The target is a hemerythrin-like domain-containing protein from a Rhodospirillaceae bacterium.

Target sequence: MASKIGFVEWQDSFELGYQPLDDSRRFLVESLNDLSRALGDGDYSEGGRLSLRFINAARRHFAREEDILEVIEFPGREDHKAHHGKLITIAKNLEKLCQDHPDPEDVNRGFLELMNMLLDDVIQGDQDFRDYLPRD

Starting nanobody, numbered sequentially along the chain: QVQLQESGGGLVQAGGSLRLSCAASGSIFRPVRMGWYRQAPGKQRELVAAIFRRGPTSYANSVKGRFTISRDNAANTVYLQMNSLKPEDTAVYYCNVIDVDRSGEFVHYWGQGTQVTVSS

Here is the predicted structure of the unmutated complex.
Amino acid sequence: MASKIGFVEWQDSFELGYQPLDDSRRFLVESLNDLSRALGDGDYSEGGRLSLRFINAARRHFAREEDILEVIEFPGREDHKAHHGKLITIAKNLEKLCQDHPDPEDVNRGFLELMNMLLDDVIQGDQDFRDYLPRD
Amino acid sequence: QVQLQESGGGLVQAGGSLRLSCAASGSIFRPVRMGWYRQAPGKQRELVAAIFRRGPTSYANSVKGRFTISRDNAANTVYLQMNSLKPEDTAVYYCNVIDVDRSGEFVHYWGQGTQVTVSS
């Protein structure tokens, strides 16, 4: 048995320095890693369930982030919203791939797409607004 | 309660300069963004410039290169230096502060406005 699906370890360099967002960003990474473990075990029923849990957590996090970016009128807020929509679409596709005769190669590819999009959105993209936040 | 008091408006000839000030007093806790909006008669209020506590600024395209925003964090005061003024800059200018209160909620505060009139 081999898990070929990667894990994301939370690093200090990921921190925005604003606890309400960093807490939910940590939760998303933990949810992604739980999903990775289930898919690595070939448990696609659990993978589907955890994909939905990830979707719901991501929606809550994105709603909070988008509200903050709107209130402070961050110039790049529409681009961030578009990236959030793409991540949700990718996660929904992974949930579907876990249903009705899952193909392990399709599921693995879907997960890697989700993981790469989360890293781009959470780590790279969020740095654009770091200096706009009330950090302490 | 929070009070925003604008000052520095007035009448000036085209090409002239004015400096607006806005001092925040009262229960301001963490003013993450301070800025200026303006509203001319018959028009909607528009953002002119904003400055964040940690340094980022933004400007409306119509004022870039002519206006400079700055803030004194210790005094909870924001300034707008307006150079090369044009008649189309005529408006009431409103100070705006976005504070993050002790419970972590974002709160908008608005000044009463100061008139800027650019003649000729």

Every structure and every verdict on binding here comes from computation rather than from experiment.

## Design 1: Arg33Ile and Phe52Asp

We begin with the binder's Arg33, in CDR1, and Phe52, in CDR2. The arginine forms a salt bridge with target Glu73 and a hydrogen bond to the Ile72 backbone, while the phenylalanine rests against target Ile72 and Tyr132. With isoleucine and aspartate in their places, predicted affinity falls sharply, and the starting sequence remains our parent. The complex cannot be modelled reliably. Losing a charge pair and putting an acid against a hydrophobic surface could both be costly.

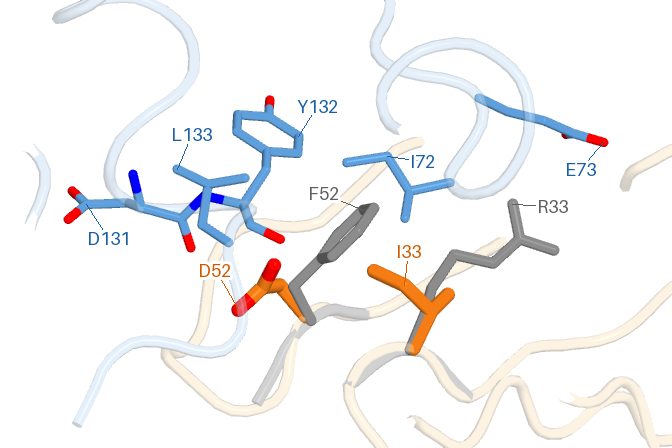
Arg33Ile and Phe52Asp, laid onto the parent's pose near Ile72, Glu73 and Tyr132, with old side chains gray, new ones orange and target residues blue. Each close-up shows one of several predicted models, with close polar atoms joined by dashes; a bond that most other predictions lack is treated as absent in the text.

## Design 2: Arg33Tyr

Now only Arg33 changes, the binder's partner for target Glu73 and the Ile72 backbone. Tyrosine makes a much poorer predicted binder, so we keep the parent. No dependable binding arrangement emerges. Tyrosine can donate a hydrogen bond, but it probably cannot replace a positive charge beside the glutamate.

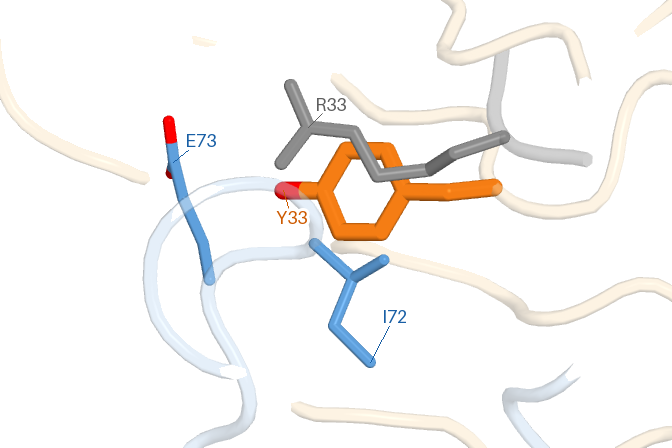
Arg33Tyr beside target Ile72 and Glu73.

## Design 3: Phe52Thr

Here threonine replaces the binder's Phe52, whose ring lies against target Ile72 and Tyr132. The predicted effect is strongly negative, and the mutation is dropped. The binder's placement becomes uncertain. A short, partly polar side chain presumably covers too little of this hydrophobic patch.

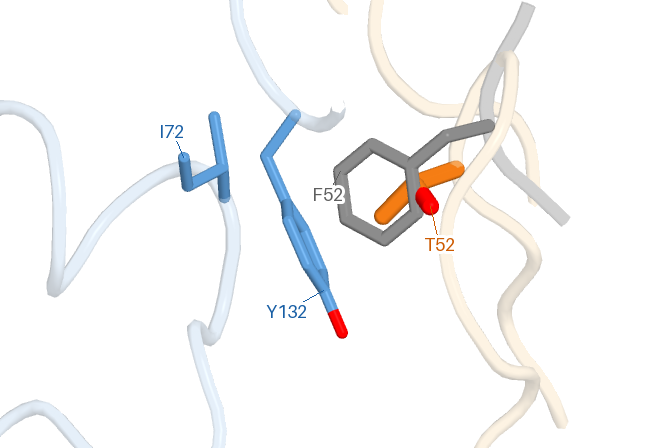
Phe52Thr with target Ile72 and Tyr132.

## Design 4: Arg30His and Phe52Ile

The binder's Arg30, in CDR1, leans on target Pro134 and pairs with Asp136. It becomes histidine, while Phe52, over target Ile72 and Tyr132, becomes isoleucine. This design ranks lower and is set aside. Without a trustworthy model of the complex, we can only infer that hydrophobicity alone may not suffice at position 52, or that the mostly neutral histidine gives up a useful salt bridge.

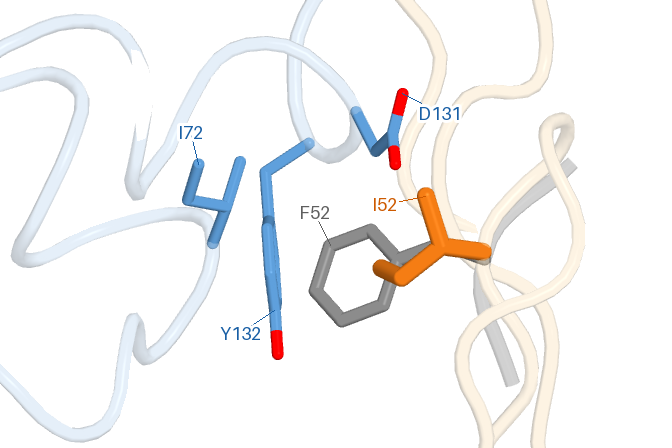
Phe52Ile near target Ile72, Asp131 and Tyr132.

## Design 5: Val32Lys and Val100Met

The binder's Val32 in CDR1 and Val100 in CDR3 both sit against target Pro134. Changing them to lysine and methionine is expected to reduce affinity, so both valines stay. The new contacts cannot be read with confidence. Longer side chains may crowd the proline, and lysine also brings a charge to a nonpolar contact.

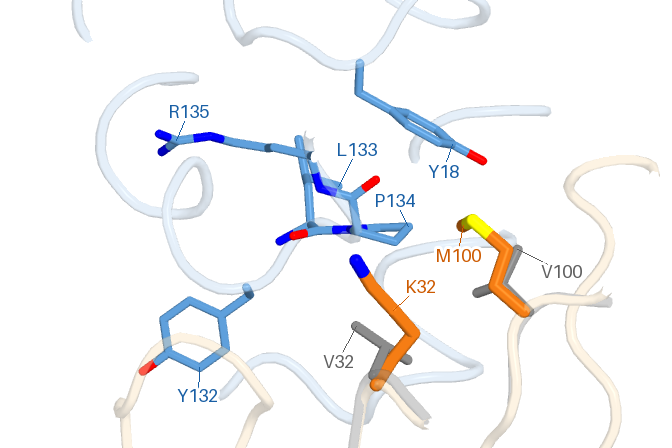
Val32Lys and Val100Met, laid onto the parent's pose around target Tyr18, Leu133 and Pro134.

## Design 6: Ile28Leu and Arg102Pro

Neither the binder's Ile28, in CDR1, nor its Arg102, in CDR3, touches the target consistently. With leucine and proline there, predicted affinity is essentially unchanged, and the parent is retained. The new residues also stay clear of the target, which likely explains the tolerance. Binder Arg30 picks up a hydrogen bond to the target's Pro134 backbone, with no evident benefit.

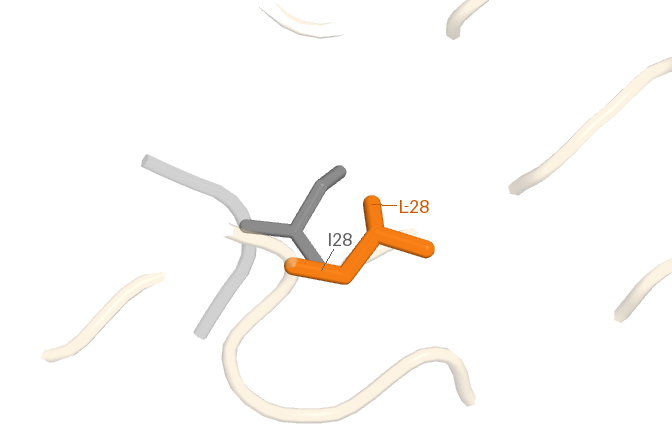
Ile28Leu, with no target residue close enough to be drawn.

## Design 7: Arg30Tyr and Phe52Gln

We return to the binder's Arg30, which meets target Pro134 and Asp136, and Phe52, which meets Ile72 and Tyr132. Tyrosine and glutamine give a poorer predicted binder, and neither is kept. The modelled binding mode is unreliable. Losing the ring at 52 is a plausible cause, as with threonine, though the missing charge at 30 may contribute.

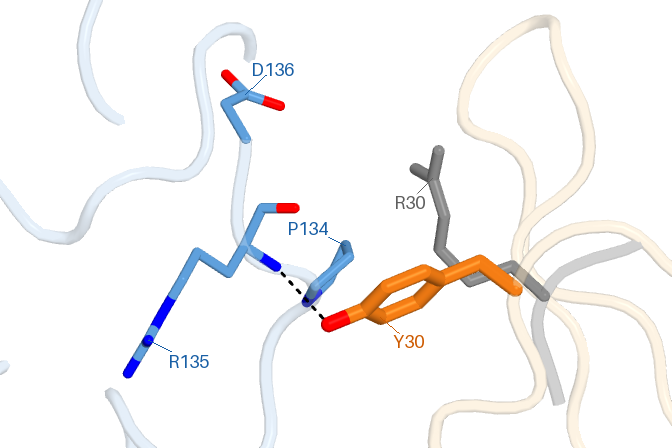
Arg30Tyr near target Pro134, Arg135 and Asp136.

## Design 8: Arg54Asp and Pro56Tyr

In CDR2, the binder's Arg54 lies against target Arg135, close to a charge of its own sign, and Pro56 nestles against target Asp131 and Tyr132. They become aspartate and tyrosine. The predicted effect is negative, leaving the parent in place. No clear pose is found. An acid might seem to suit Arg135, but target Asp131 is also nearby, and tyrosine may be too bulky for the proline's spot.

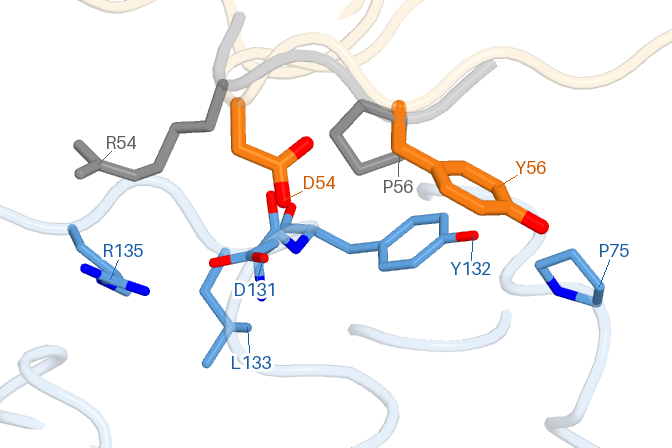
Arg54Asp and Pro56Tyr, laid onto the parent's pose near target Asp131, Tyr132 and Arg135.

## Design 9: Arg53Ile and Ser58Asn

The binder's Arg53 and Ser58, both in CDR2, have no lasting contact with the target. Replacing them with isoleucine and asparagine is expected to enhance affinity, and this becomes the new parent. Ile53 still makes no consistent contact, and Asn58 only grazes target Glu73, Pro75 and Tyr132. Binder Arg54 now lies near target Arg130, another positive charge, and Phe106 loses its contact with target Pro134. These contacts do not explain the gain, and we cannot assign it to either mutation.

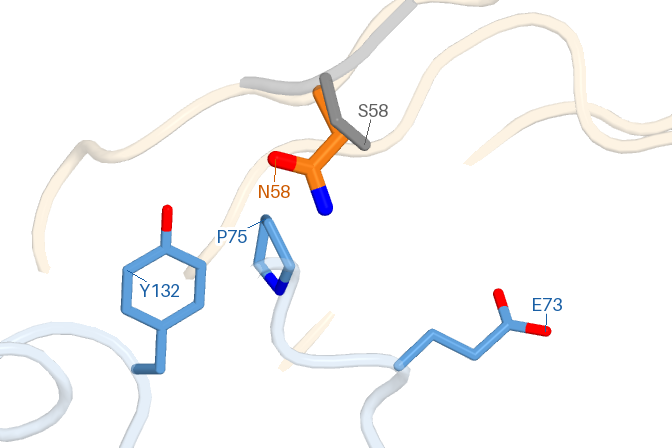
Ser58Asn near target Glu73, Pro75 and Tyr132.

## Design 10: Phe52Tyr

This mutation adds a hydroxyl to the binder's Phe52, the ring against target Ile72 and Tyr132. Predicted affinity rises substantially, and we carry Tyr52 forward. The ring keeps its packing, and the residue now hydrogen-bonds to the target backbone at Ile72 and Glu73. Binder Arg54 also gains hydrogen bonds to the backbone of target Leu16 and Gly17, packs against Leu133 and eases away from the charge of Arg135. Tyrosine probably suits this site because it covers the hydrophobic surface while satisfying polar backbone groups at its edge.

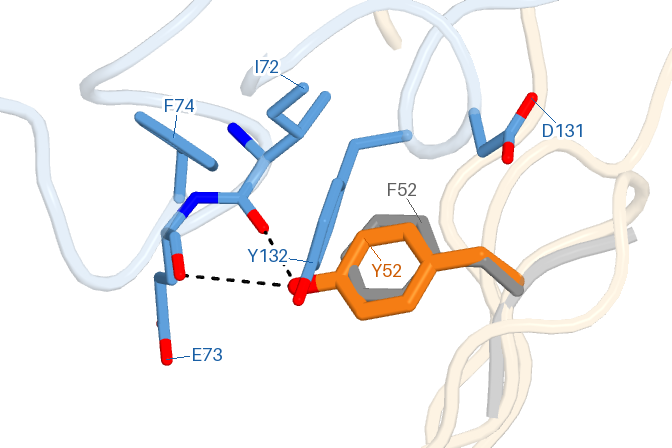
Phe52Tyr among target Ile72, Glu73 and Tyr132.

## Design 11: Arg33Leu and Pro56Leu

Leucine replaces both the binder's Arg33, salt-bridged to target Glu73, and Pro56, seated against Asp131 and Tyr132. The design ranks far lower than the parent and is discarded. Even with Tyr52 present, the complex has no convincing model. Removing the charge at 33 again looks costly, although extra bulk at 56 could share the blame.

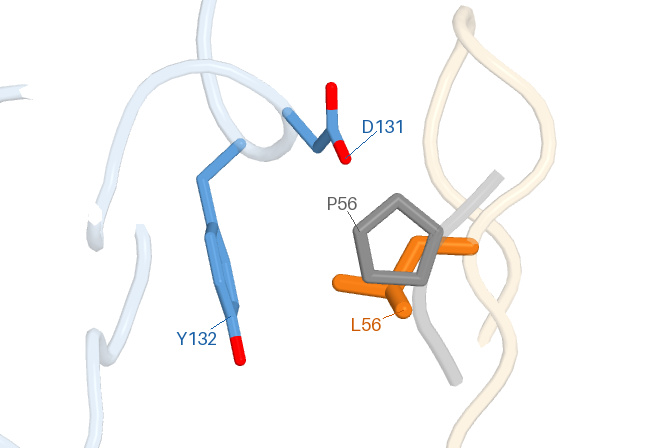
Pro56Leu next to target Asp131 and Tyr132.

## Design 12: Arg30Leu and Arg54Ser

In the current parent, binder Arg30 hydrogen-bonds to the backbone of target Arg135. Binder Arg54 bonds to the target backbone at Leu16, Gly17, Arg130, Leu133 and Pro134, and packs against Asp131, Leu133 and Arg135. Swapping them for leucine and serine is expected to reduce affinity greatly, so both arginines remain.

Leu30 rests on target Pro134, Ser54 touches only Asp131, and the binder's Val100 and Phe106 lose contact with Pro134. Serine is probably too short to reach the backbone groups that arginine ties together, though the paired mutations leave the cause uncertain.

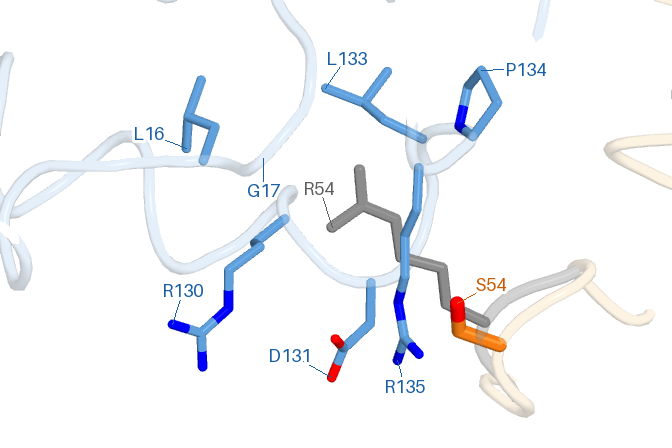
Arg54Ser amid target Leu16, Gly17, Arg130, Asp131, Leu133 and Pro134.

## Design 13: Pro56Ile and Phe106Leu

The binder's Pro56 contacts target Asp131 and Tyr132, and Phe106 in CDR3 spans target Ile68, Val71, Ile72 and Pro134. Isoleucine at 56 and leucine at 106 make a far poorer predicted binder, which we leave behind.

Ile56 keeps the proline's partners, but Leu106 reaches only Ile68 and Val71. Binder Tyr52 loses its bond to target Glu73, and Arg54 its bonds to Leu16 and Gly17, while Arg30 and Arg54 gain salt bridges to target Asp136 and Asp131, respectively. Leucine may be too small to bridge the patch, or isoleucine may displace CDR2.

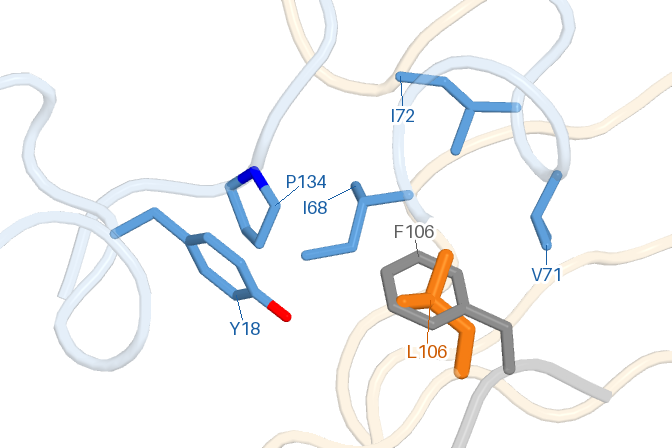
Phe106Leu facing target Ile68, Val71, Ile72 and Pro134.

## Design 14: Arg33Lys and Tyr52Phe

The binder's Arg33, paired with target Glu73, becomes lysine. Tyr52, which packs against target Ile72 and Tyr132 and bonds to the Ile72 and Glu73 backbone, reverts to phenylalanine. Predicted affinity falls steeply, and the parent stands.

Lys33 preserves the salt bridge and also packs against and hydrogen-bonds to target Ile72. Phe52 keeps its packing but lacks the hydrogen bonds, and binder Arg54 lets go of target Leu16, Gly17 and Leu133. This mirrors Design 10, suggesting that the missing hydroxyl is the main cost. Lysine's own effect remains unknown.

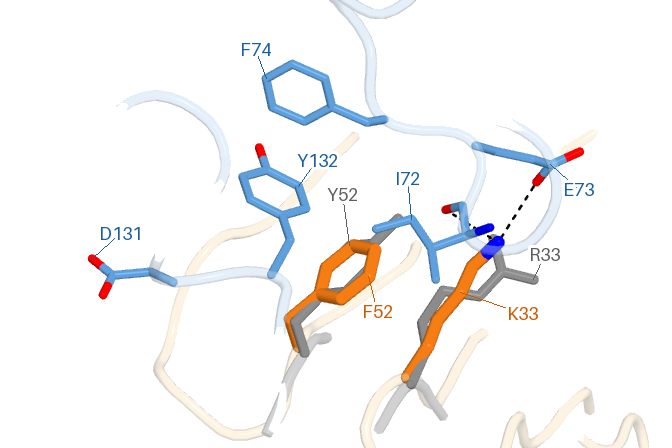
Tyr52Phe and Arg33Lys near target Ile72, Glu73 and Tyr132.

## Design 15: Ile53Pro

In the present parent, binder Ile53 brushes target Leu133, Pro134 and Arg135. Proline here has a negative predicted effect, so isoleucine stays. Pro53 packs against target Arg135, but its neighbour Arg54 loses hydrogen bonds to the target backbone at Leu16, Gly17 and Arg130. Proline restricts the main chain, and may bend CDR2 away from the shape that positions the arginine.

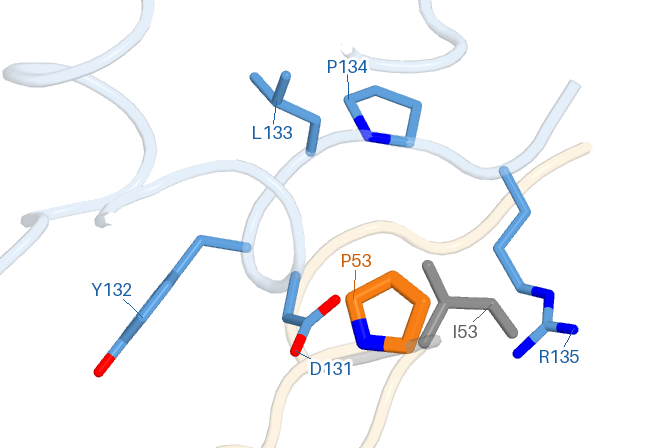
Ile53Pro alongside target Leu133, Pro134 and Arg135.

## Design 16: Ile53Lys and Asn58Leu

Lysine replaces the binder's Ile53, which lightly touches target Leu133, Pro134 and Arg135, and leucine replaces Asn58, which skims Pro75. The result ranks lower and is not adopted. Leu58 packs against target Pro75, but Lys53 finds no steady partner. Binder Tyr52 loses its bond to target Glu73, and Arg54 leaves Leu133 and nears the charge of Arg135. A positive residue at 53 may be unwelcome near that target arginine, though leucine could also be responsible.

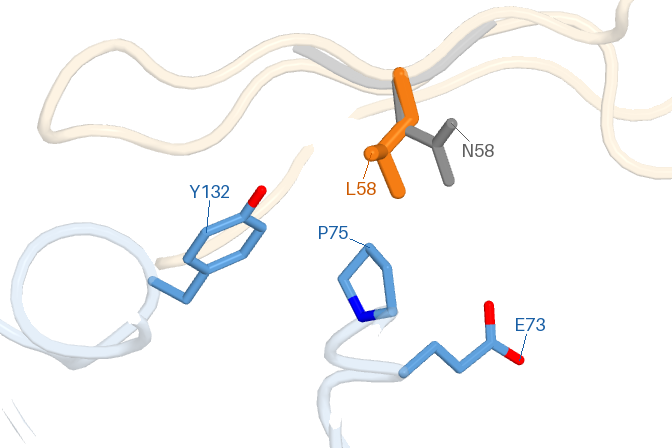
Asn58Leu near target Glu73, Pro75 and Tyr132.

## Design 17: Pro56Asn

The binder's Pro56, against target Asp131 and Tyr132, changes alone to asparagine. This is expected to reduce affinity considerably, and the parent is unchanged. Asn56 retains only the Tyr132 contact. Binder Arg54 forms a salt bridge with target Asp131 but gives up Leu16, Gly17 and Leu133. A larger, polar residue seems to unsettle this close fit, and the new charge pair apparently does not compensate.

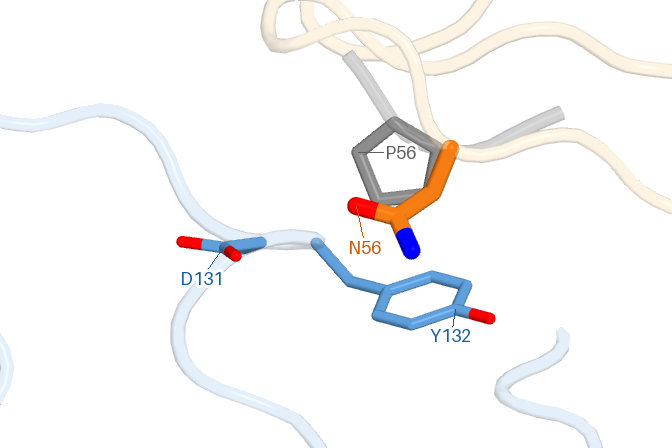
Pro56Asn beside target Asp131 and Tyr132.

## Design 18: Pro56Ala and Ile98Leu

Alanine now replaces the binder's Pro56, next to target Asp131 and Tyr132, and leucine replaces Ile98, a CDR3 residue touching target Val71. The combination is a better predicted binder, and both mutations are kept.

Ala56 preserves the proline's contacts, and Leu98 reaches target Ile72 as well as Val71. Binder Ile53 now packs against target Pro134 and Arg135 and bonds to Arg135 through its own backbone, although Tyr52 loses its bond to Glu73 and Arg54 its packing against Arg135. Alanine may let CDR2 settle, and leucine may fill the hydrophobic patch better, but neither is tested alone.

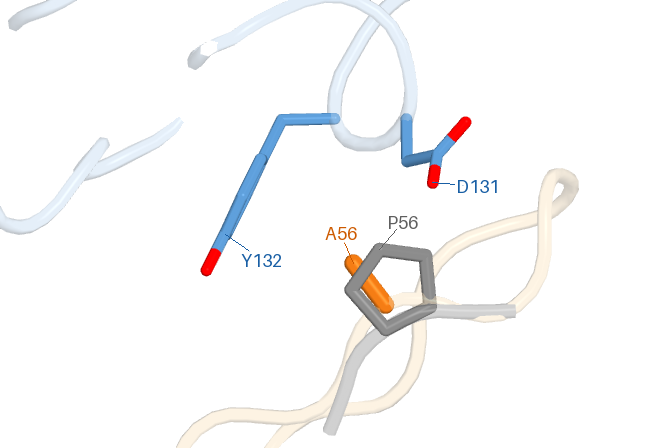
Pro56Ala against target Asp131 and Tyr132.

## What the target wants from a binder

Design 18 is the best overall, carrying Phe52Tyr, Arg53Ile, Pro56Ala, Ser58Asn and Ile98Leu. It is a far better predicted binder than the starting nanobody, and its interface is modelled with confidence.

Final sequence: QVQLQESGGGLVQAGGSLRLSCAASGSIFRPVRMGWYRQAPGKQRELVAAIYIRGATNYANSVKGRFTISRDNAANTVYLQMNSLKPEDTAVYYCNVLDVDRSGEFVHYWGQGTQVTVSS

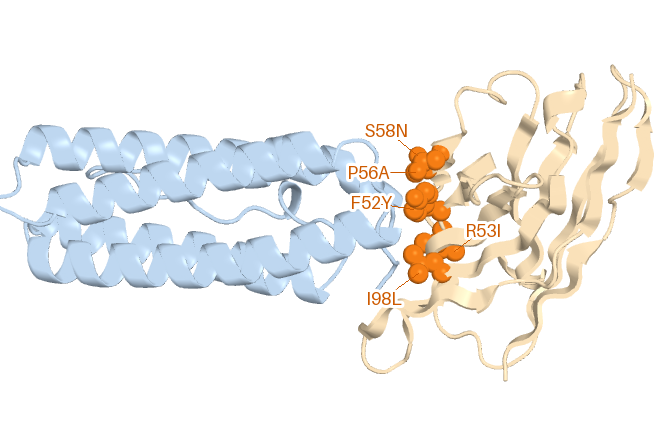
The final complex, with the target pale blue, the binder pale orange and side chains that differ from the start as orange spheres.

The predictions favor hydrophobic cover for the target's Ile68, Val71, Ile72, Tyr132 and Pro134, combined with hydrogen bonds to the nearby backbone. The clearest preference is tyrosine at binder position 52, which does both jobs. Around it, the best design places Phe106 across the patch, Leu98 against target Val71 and Ile72, and compact valines at 32 and 100 against Pro134.

For the polar contacts, the predictions favor a positive charge at binder position 33 facing target Glu73, which also accepts a hydrogen bond from framework Tyr37. They favor arginine at 54, long enough to reach the target backbone at Leu16, Gly17, Arg130, Leu133 and Pro134. The rest of CDR2 appears to do best with isoleucine at 53, a small nonpolar residue at 56, and asparagine at 58, which ends up hydrogen-bonded to target Tyr132.

The predictions argue against neutralizing binder position 33, removing the ring or hydroxyl at 52, and placing proline at 53 or asparagine at 56. Shortening 54 or 106 and putting bulky residues at 32, 56 or 100 also look unfavorable, though that evidence comes from paired mutations. In these models, an extra salt bridge is a poor trade when it comes with the loss of Arg54's hold on the target backbone.